Scientist: The target is vesicle-fusing ATPase: MTDRFMQAARCPTDELSLTNCAVINDKEPQFEQHVTVRNVAHMYVFTLKKHPSVNAGTIAFSLPQRKWAGLSIGQEVKGRLHVY

The starting antibody Fv, numbered sequentially along each chain, is: VH: EVQLQESGPSLVKPSQTLSLTCSVTGDSMTFYSESWIRKFPGNKLEYMGYIGKSGKPTYHPSLKSRISITRDTSKNQHYLQLSSVTTEDTATYYCANLGNQYWGEGTLVTVSA VL: DIVLTQSPATLSVTPGDSVSLSCRASQSVEESLHWYQQKSHESPRLLIKYKDEKLSGIPSRFSGSGSGTDFTLSINSVETEDFGMYFCQQDDDGFRTFGGGTKLEIK

Backbone model:
Amino acid sequence: MTDRFMQAARCPTDELSLTNCAVINDKEPQFEQHVTVRNVAHMYVFTLKKHPSVNAGTIAFSLPQRKWAGLSIGQEVKGRLHVY
Amino acid sequence: EVQLQESGPSLVKPSQTLSLTCSVTGDSMTFYSESWIRKFPGNKLEYMGYIGKSGKPTYHPSLKSRISITRDTSKNQHYLQLSSVTTEDTATYYCANLGNQYWGEGTLVTVSA
Amino acid sequence: DIVLTQSPATLSVTPGDSVSLSCRASQSVEESLHWYQQKSHESPRLLIKYKDEKLSGIPSRFSGSGSGTDFTLSINSVETEDFGMYFCQQDDDGFRTFGGGTKLEIK
């Protein structure tokens, strides 16, 4: 398993925002169901979903998710991805 | 508690490189993205750039030809270099975490002949 | 480039007055608008994140409102410790930008 840094982005559509998932590009390597975000002294866990509308190298969060975890657009999020 | 402190020269001559250090205590900098912000005379704030958890920097487009942000995780420090300075770069320079909850005290850098 | 326009530039008040400070964005930032206070000789202090979420320790007299392009910081019954600069900042799109600030000063 390898840590991967992805930039936080806004969800491209309202439909993806309603999934309550953090969304990555459908071509990203991923076998973990979740991503953990550390902000200050707190840890936040999100379920991952793939979708082609999210740019490679980014991980999209809905506005409520960004508020909950204290994420800024462009902030790096550390994810654990399965290395093929 | 995370604490940040800027250090470096307070006076820089035009055309030289401004170099500042931000020292982080209370936690490892690998858990945070770190940024540089400056306040000009007249109370204008400019977000200069930041260095991500990966060590990759992102710069303000207007500064990208002159700015370098780097770090040394073993010293828990990150660094600002701004080349070819002019008197218009006179400002108070702050380091802060990306969420801007923790700020250094700021250091005034004057660019003058 | 999102431009944040703060008004008024200066607001002169007597302690006990209630005030509203405006921040207008050149395009929608949704709720990603944050407010800072900076007193003389101090570093900026984050007061409110995401338009209306006060940080711990921020007095109840401070509140934020708005969304999209129009945002307001309200201070009910200004105290002498509140005088200083107030900045808004966005991080919704493009590169992060600050507003020009509002100076809150004693009349």
């Amino acid at each position: 398993m390898t840590d991967r840094f992805m930039q936080a982005a806004r969800c491209p559509t309202d439909e993806l925002s309603l999934t309550n998932c953090a969304v990555i590009n459908d071509k990203e390597p991923q076998f973990e169901q979740h991503v953990t975000v550390r902000n200050v002294a707190h840890m936040y866990v999100f379920t991952l979903k793939k979708h082609p509308s999210v740019n490679a190298g980014t991980i999209a969060f809905s506005l409520p998710q960004r508020k909950w975890a204290g994420l800024s657009i462009g902030q790096e999020v550390k994810g654990r991805l399965h290395v093929y | 508690e995370v604490q940040l402190q800027e250090s470096g020269p307070s006076l820089v001559k035009p055309s030289q490189t401004l170099s500042l250090t931000c020292s982080v205590t209370g936690d490892s900098m690998t858990f945070y993205s770190e940024s540089w912000i400056r306040k000009f005379p007249g109370n204008k704030l400019e977000y200069m750039g930041y260095i991500g958890k990966s060590g990759k920097p992102t710069y303000h487009p207007s500064l990208k030809s002159r700015i370098s942000i780097t770090r040394d995780t073993s010293k828990n420090q990150h660094y600002l270099q701004l080349s070819s300075v002019t008197t218009e770069d006179t400002a108070t320079y702050y380091c802060a975490n990306l969420g801007n909850q923790y700020w250094g005290e700021g250091t005034l850098v004057t660019v003058s002949a | 480039d999102i431009v944040l326009t703060q008004s008024p530039a200066t607001l002169s008040v007597t302690p006990g007055d209630s005030v509203s400070l405006s921040c207008r964005a050149s395009q929608s930032v949704e709720e990603s608008l944050h407010w800072y206070q900076q007193k003389s000789h101090e570093s900026p202090r984050l007061l409110i994140k995401y338009k209306d979420e006060k940080l711990s320790g921020i007095p109840s007299r401070f509140s934020g409102s708005g969304s999209g392009t129009d945002f307001t910081l309200s201070i009910n019954s200004v105290e002498t410790e509140d005088f200083g600069m107030y900045f808004c900042q966005q991080d919704d799109d493009g590169f992060r930008t600050f507003g020009g600030g509002t100076k809150l000063e004693i009349k």

All structures and binding changes here are computational predictions, not experimental observations.

What happens with VH Gly52 to Leu?

Colleague: It is predicted to diminish binding. The glycine, in CDR-H2, only grazes target Glu76, and with leucine the complex cannot be modelled reliably. There may be too little room for a branched side chain.

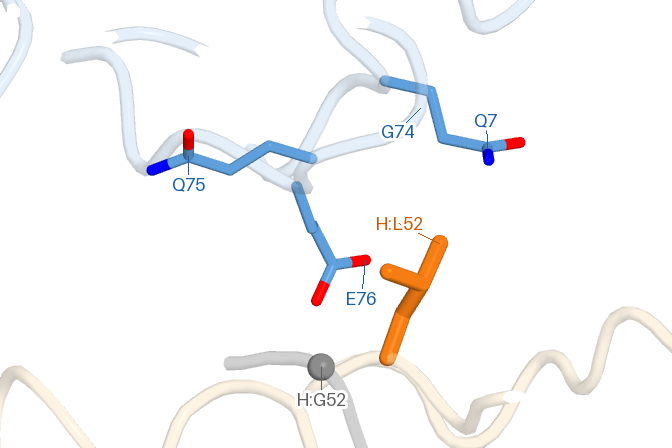
VH Gly52 to Leu near target Gln7, Gly74, Gln75 and Glu76, with the old side chain gray, the new one orange and target residues blue. Dashes in these pictures mark polar contacts in a single prediction; only those that persist from model to model count as bonds in the text.

Scientist: And VH Gly52 to Arg?

Colleague: That ranks worse too. Arginine could in principle pair with target Glu76, but no dependable binding arrangement emerges. Its bulk may outweigh the complementary charge.

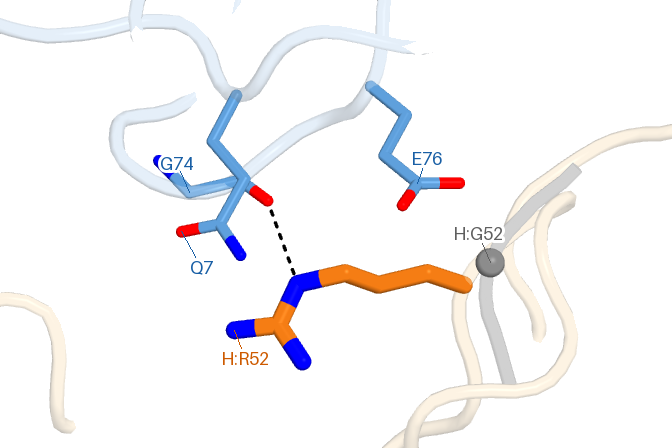
VH Gly52 to Arg, with target Gln7, Gly74 and Glu76.

Scientist: What about VL Glu31 to Leu, in CDR-L1?

Colleague: Predicted binding is reduced. The glutamate rests against target Leu63 and forms a salt bridge with Lys67. The variant's placement is uncertain, but leucine cannot supply that charge pairing, however well it might suit Leu63.

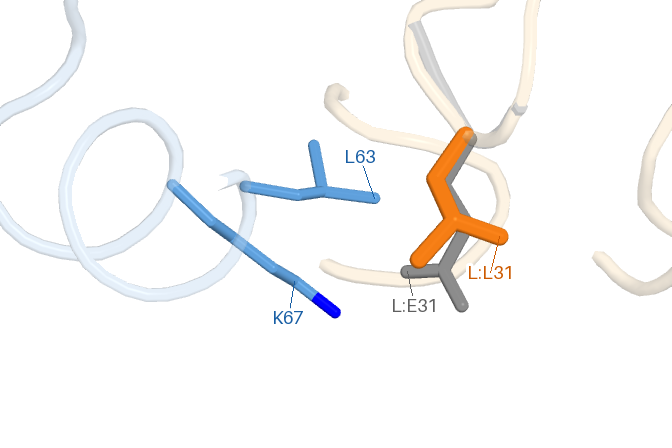
VL Glu31 to Leu, with target Leu63 and Lys67.

Scientist: How does VH Phe31 to Ile fare?

Colleague: It is predicted to be deleterious. This CDR-H1 phenylalanine lies against target Arg38, and the isoleucine version yields no trustworthy complex. A flat aromatic face probably suits arginine better than a branched aliphatic group does.

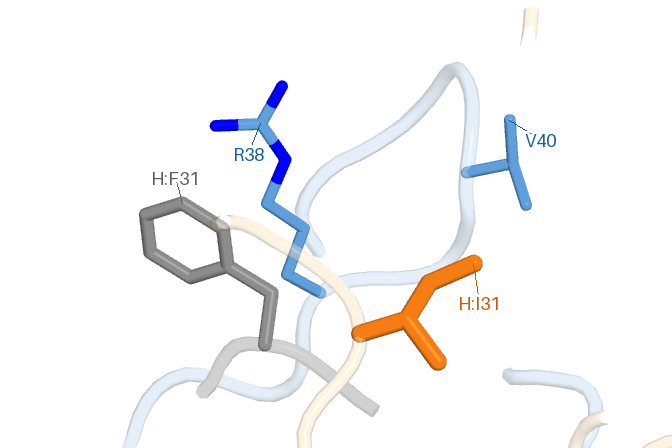
VH Phe31 to Ile, with target Arg38 and Val40.

Scientist: Back in CDR-H2, what does VH Gly52 to Ala do?

Colleague: The variant is predicted to bind more weakly, again without a convincing structure. Since even a methyl group is unfavorable, I infer that the space beside target Glu76 is very tight, or that the loop needs a backbone shape only glycine adopts easily.

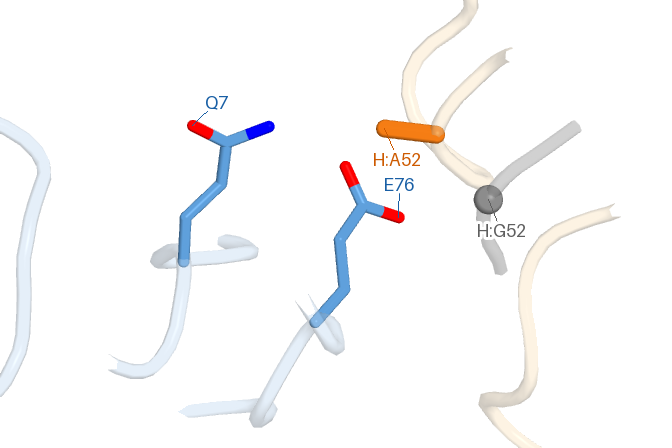
VH Gly52 to Ala, with target Gln7 and Glu76.

Scientist: And nearby, VH Ser54 to Arg?

Colleague: It ranks worse. Serine touches target Phe5 and hydrogen-bonds to Glu76 through both its backbone and its hydroxyl. Arginine leaves the docking unresolved; it is plausibly too long to reproduce that close fit.

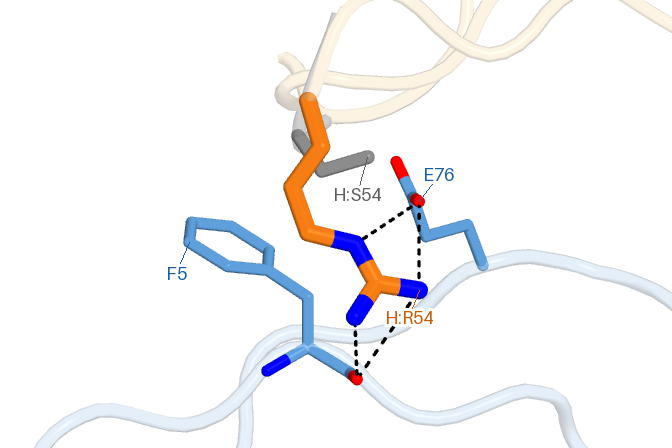
VH Ser54 to Arg, with target Phe5 and Glu76.

Scientist: What comes of VH Lys53 to Phe?

Colleague: It is predicted to be neutral, so the starting design remains the incumbent. Phenylalanine keeps the backbone hydrogen bond to target Glu76 but gives up lysine's contact with Phe5 and its hydrogen bond to the Arg38 backbone. The salt bridge from VH Asp27 to Arg38 also goes. The contacts don't explain why these losses cost so little.

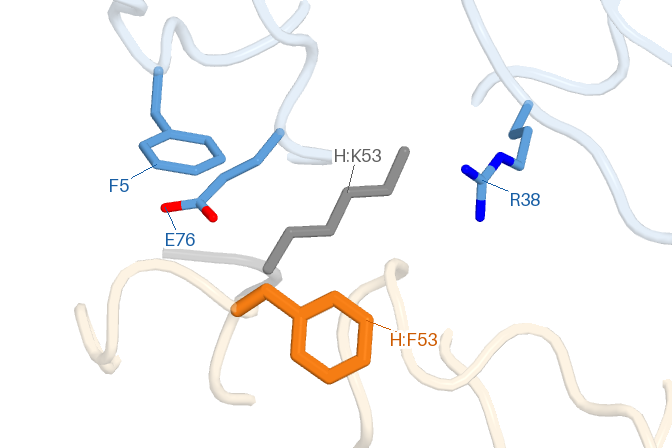
VH Lys53 to Phe, with target Phe5, Arg38 and Glu76.

Scientist: In CDR-H3, how about VH Gln101 to Phe?

Colleague: Predicted binding is essentially unchanged, and the substitution is not kept. Glutamine just brushes target Val40, while phenylalanine makes no lasting contact. Elsewhere, VH Asn100 engages target Asn39 and Val40, and VL Asp91 gains a backbone hydrogen bond with Ile73. However, VH Asp27 loses target Arg38, VH Leu98 loses Gln75, and VL Tyr50 loses its bond to Leu71. These shifts may roughly cancel.

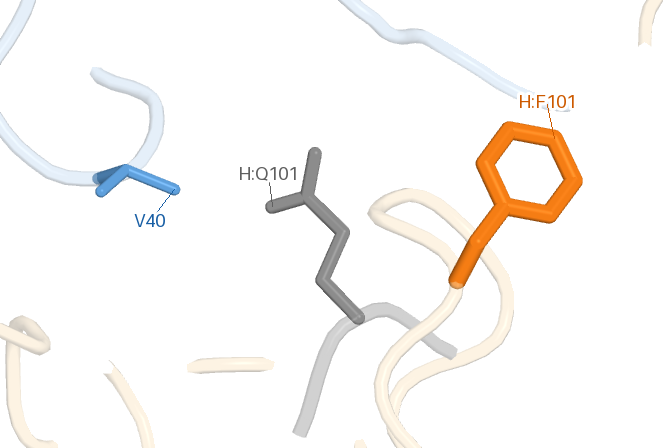
VH Gln101 to Phe, with target Val40.

Scientist: What does VL Tyr50 to Gln do?

Colleague: It is predicted to diminish binding. This CDR-L2 tyrosine sits against the helical target residues Leu63 and Lys67 while hydrogen-bonding to the Leu71 backbone. Glutamine gives no reliable complex. It can form hydrogen bonds, but presumably lacks the ring's reach and broad surface.

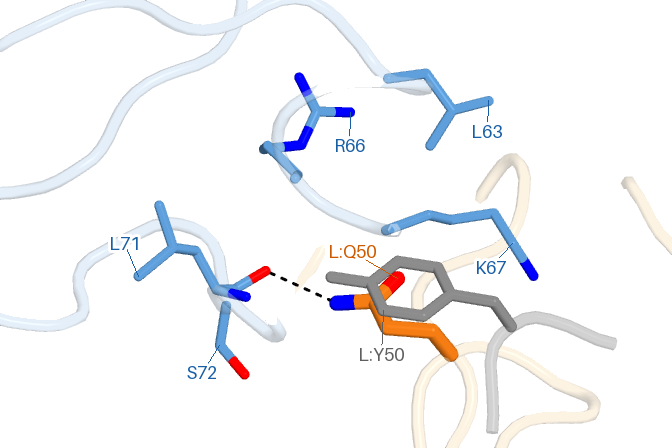
VL Tyr50 to Gln, with target Leu63, Arg66, Lys67, Leu71 and Ser72.

Scientist: And VL Arg96 to Ile, in CDR-L3?

Colleague: That step ranks worse. Arginine hydrogen-bonds to the backbone of target Ile73, which isoleucine's short, nonpolar side chain cannot do. That is a possible cause, though the variant's position on the target is unclear.

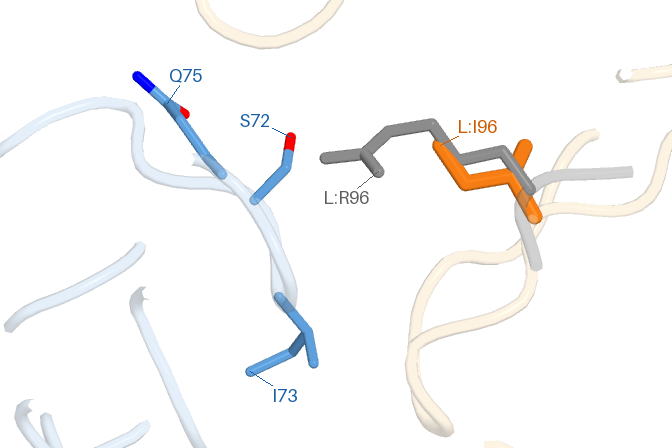
VL Arg96 to Ile, with target Ser72, Ile73 and Gln75.

Scientist: How does VL Tyr50 to Ile compare with the incumbent?

Colleague: Predicted binding is reduced, and no credible arrangement appears. Isoleucine is hydrophobic but has no hydroxyl to offer target Leu71. Together with the glutamine result, this suggests that neither polarity nor hydrophobicity alone replaces tyrosine.

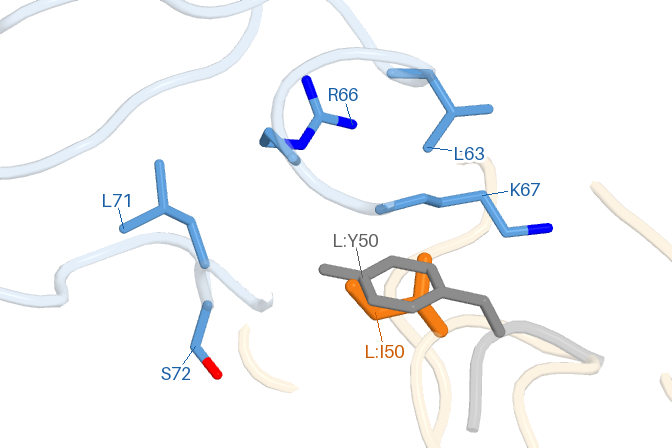
VL Tyr50 to Ile, with target Leu63, Arg66, Lys67, Leu71 and Ser72.

Scientist: What about VL Asp91 to Ser?

Colleague: It is predicted to be deleterious. The CDR-L3 aspartate nestles against target Ser72 and hydrogen-bonds to it. With serine the structure is too uncertain to interpret, but a shorter, uncharged group would likely be a poorer acceptor here.

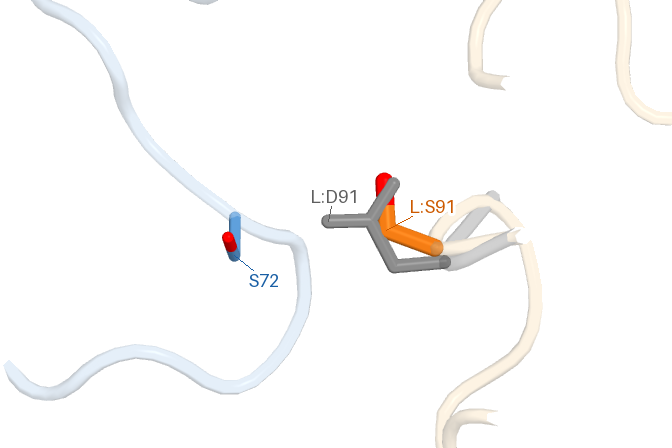
VL Asp91 to Ser, with target Ser72.

Scientist: And VH Gln101 to Asp?

Colleague: It is predicted to boost binding, and becomes the incumbent. Glutamine's glancing touch on target Val40 goes, and aspartate has no persistent contact of its own. Instead, VH Tyr32 now meets target Asn39, and VH Asn100 hydrogen-bonds to the Val40 backbone. VH Lys53 trades its bond to the Arg38 backbone for one to the Glu76 backbone. VH Leu98 leaves target Gln75, and VL Arg96 loses its bond to Ile73. The benefit looks indirect, perhaps from a reshaped CDR-H3, and no single contact can take the credit.

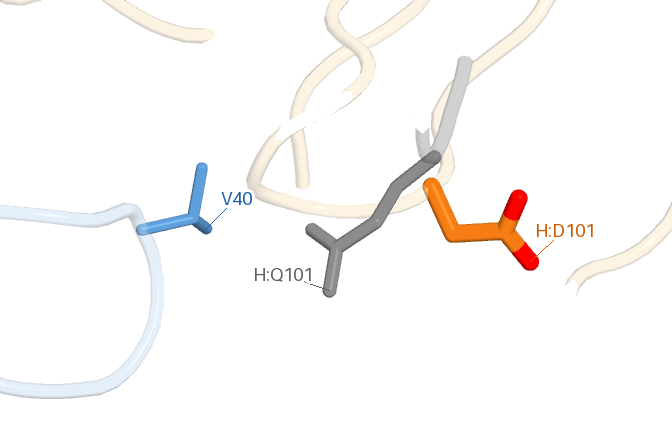
VH Gln101 to Asp, with target Val40.

Scientist: With Asp101 carried forward, what does VH Leu98 to Tyr do?

Colleague: It ranks worse than the incumbent. Leucine has no stable target contact at this point, whereas tyrosine reaches Ser72 and Gln75. Yet the three interactions just gained by VH Tyr32, Lys53 and Asn100 all disappear. The ring seems to make its own contacts at the expense of the wider fit.

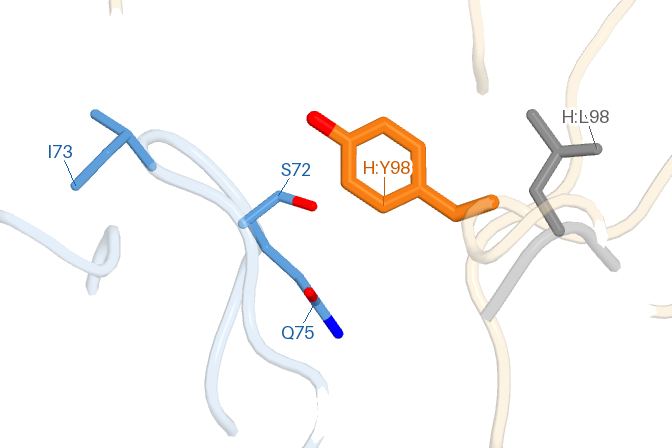
VH Leu98 to Tyr, with target Ser72, Ile73 and Gln75.

Scientist: And VL Tyr50 to Gly?

Colleague: This variant is predicted to bind far more weakly, with no well-defined complex. In the incumbent, tyrosine still lies along target Lys67 and bonds to the Leu71 backbone. Glycine removes both ring and hydroxyl, probably leaving a gap and a looser loop.

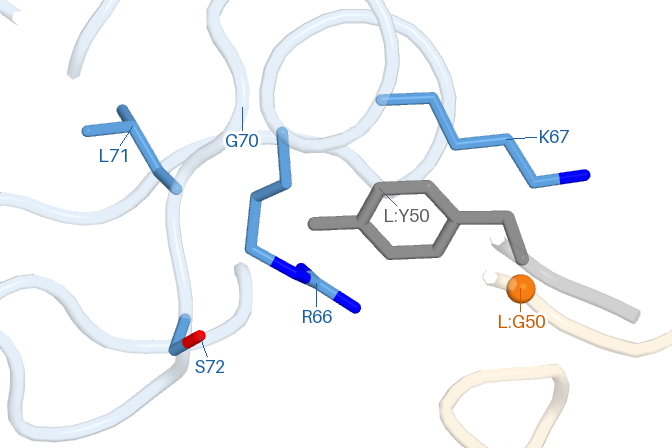
VL Tyr50 to Gly, with target Arg66, Lys67, Gly70, Leu71 and Ser72.

Scientist: What happens with VH Lys53 to Ile?

Colleague: Predicted binding is greatly improved, and the substitution is kept. Isoleucine retains the contact with target Phe5 and the hydrogen bond from its own backbone to Glu76. It gives up lysine's additional bond to the Glu76 backbone and packs against that residue instead. A compact, branched side chain may fit this strand surface more snugly than flexible lysine. Hydrophobicity alone may not suffice, since phenylalanine was predicted to be neutral, although that was without Asp101.

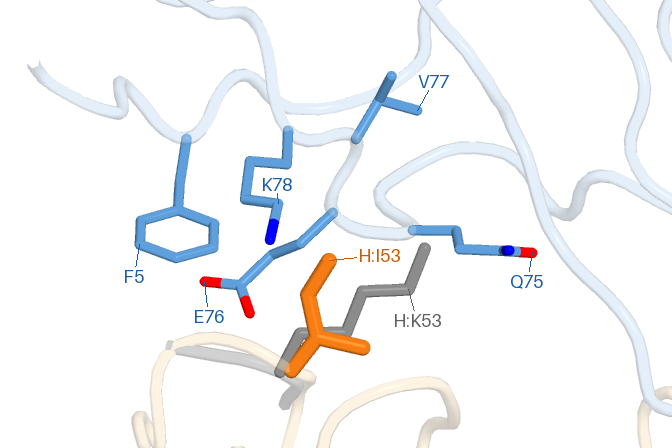
VH Lys53 to Ile, with target Phe5, Gln75, Glu76, Val77 and Lys78.

Scientist: Which design comes out best overall?

Colleague: The one combining VH Gln101 to Asp with VH Lys53 to Ile. It ranks far better than the start, and its predicted interface is moderately confident.

Its sequence is: VH: EVQLQESGPSLVKPSQTLSLTCSVTGDSMTFYSESWIRKFPGNKLEYMGYIGISGKPTYHPSLKSRISITRDTSKNQHYLQLSSVTTEDTATYYCANLGNDYWGEGTLVTVSA VL: DIVLTQSPATLSVTPGDSVSLSCRASQSVEESLHWYQQKSHESPRLLIKYKDEKLSGIPSRFSGSGSGTDFTLSINSVETEDFGMYFCQQDDDGFRTFGGGTKLEIK

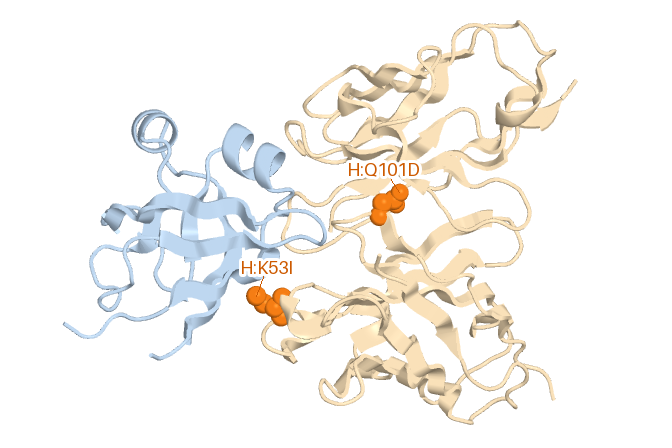
The whole final complex, with the target pale blue, the binder pale orange and side chains that differ from the start as orange spheres.

Scientist: So what does this target want from a binder?

Colleague: The predictions favor a close fit at target Phe5 and Glu76, with glycine at VH position 52, branched hydrophobic Ile53 and small, polar Ser54. Around target Arg38, Asn39 and Val40, they favor aromatic packing from VH Phe31, Tyr32 and Tyr102, supported by Asp27's salt bridge and Asn100's hydrogen bond. Aspartate at VH position 101 appears to help indirectly.

Target Arg10, Arg66 and Lys67 are met by acidic side chains: VL Asp92 at Arg10, Glu30 at Arg66, and Glu31 and Glu53 at Lys67. Of these, only Glu31 is probed by a substitution. VL Tyr50 supplies a ring for target Lys67 and a hydroxyl for Leu71, while VL Asp91 and Arg96 hydrogen-bond to Ser72 in the best design.

The predictions argue against adding a side chain at VH position 52, placing arginine at 54 or tyrosine at 98, and removing the rings of VH Phe31 or VL Tyr50. They also disfavor stripping the charge from VL Glu31, Asp91 or Arg96.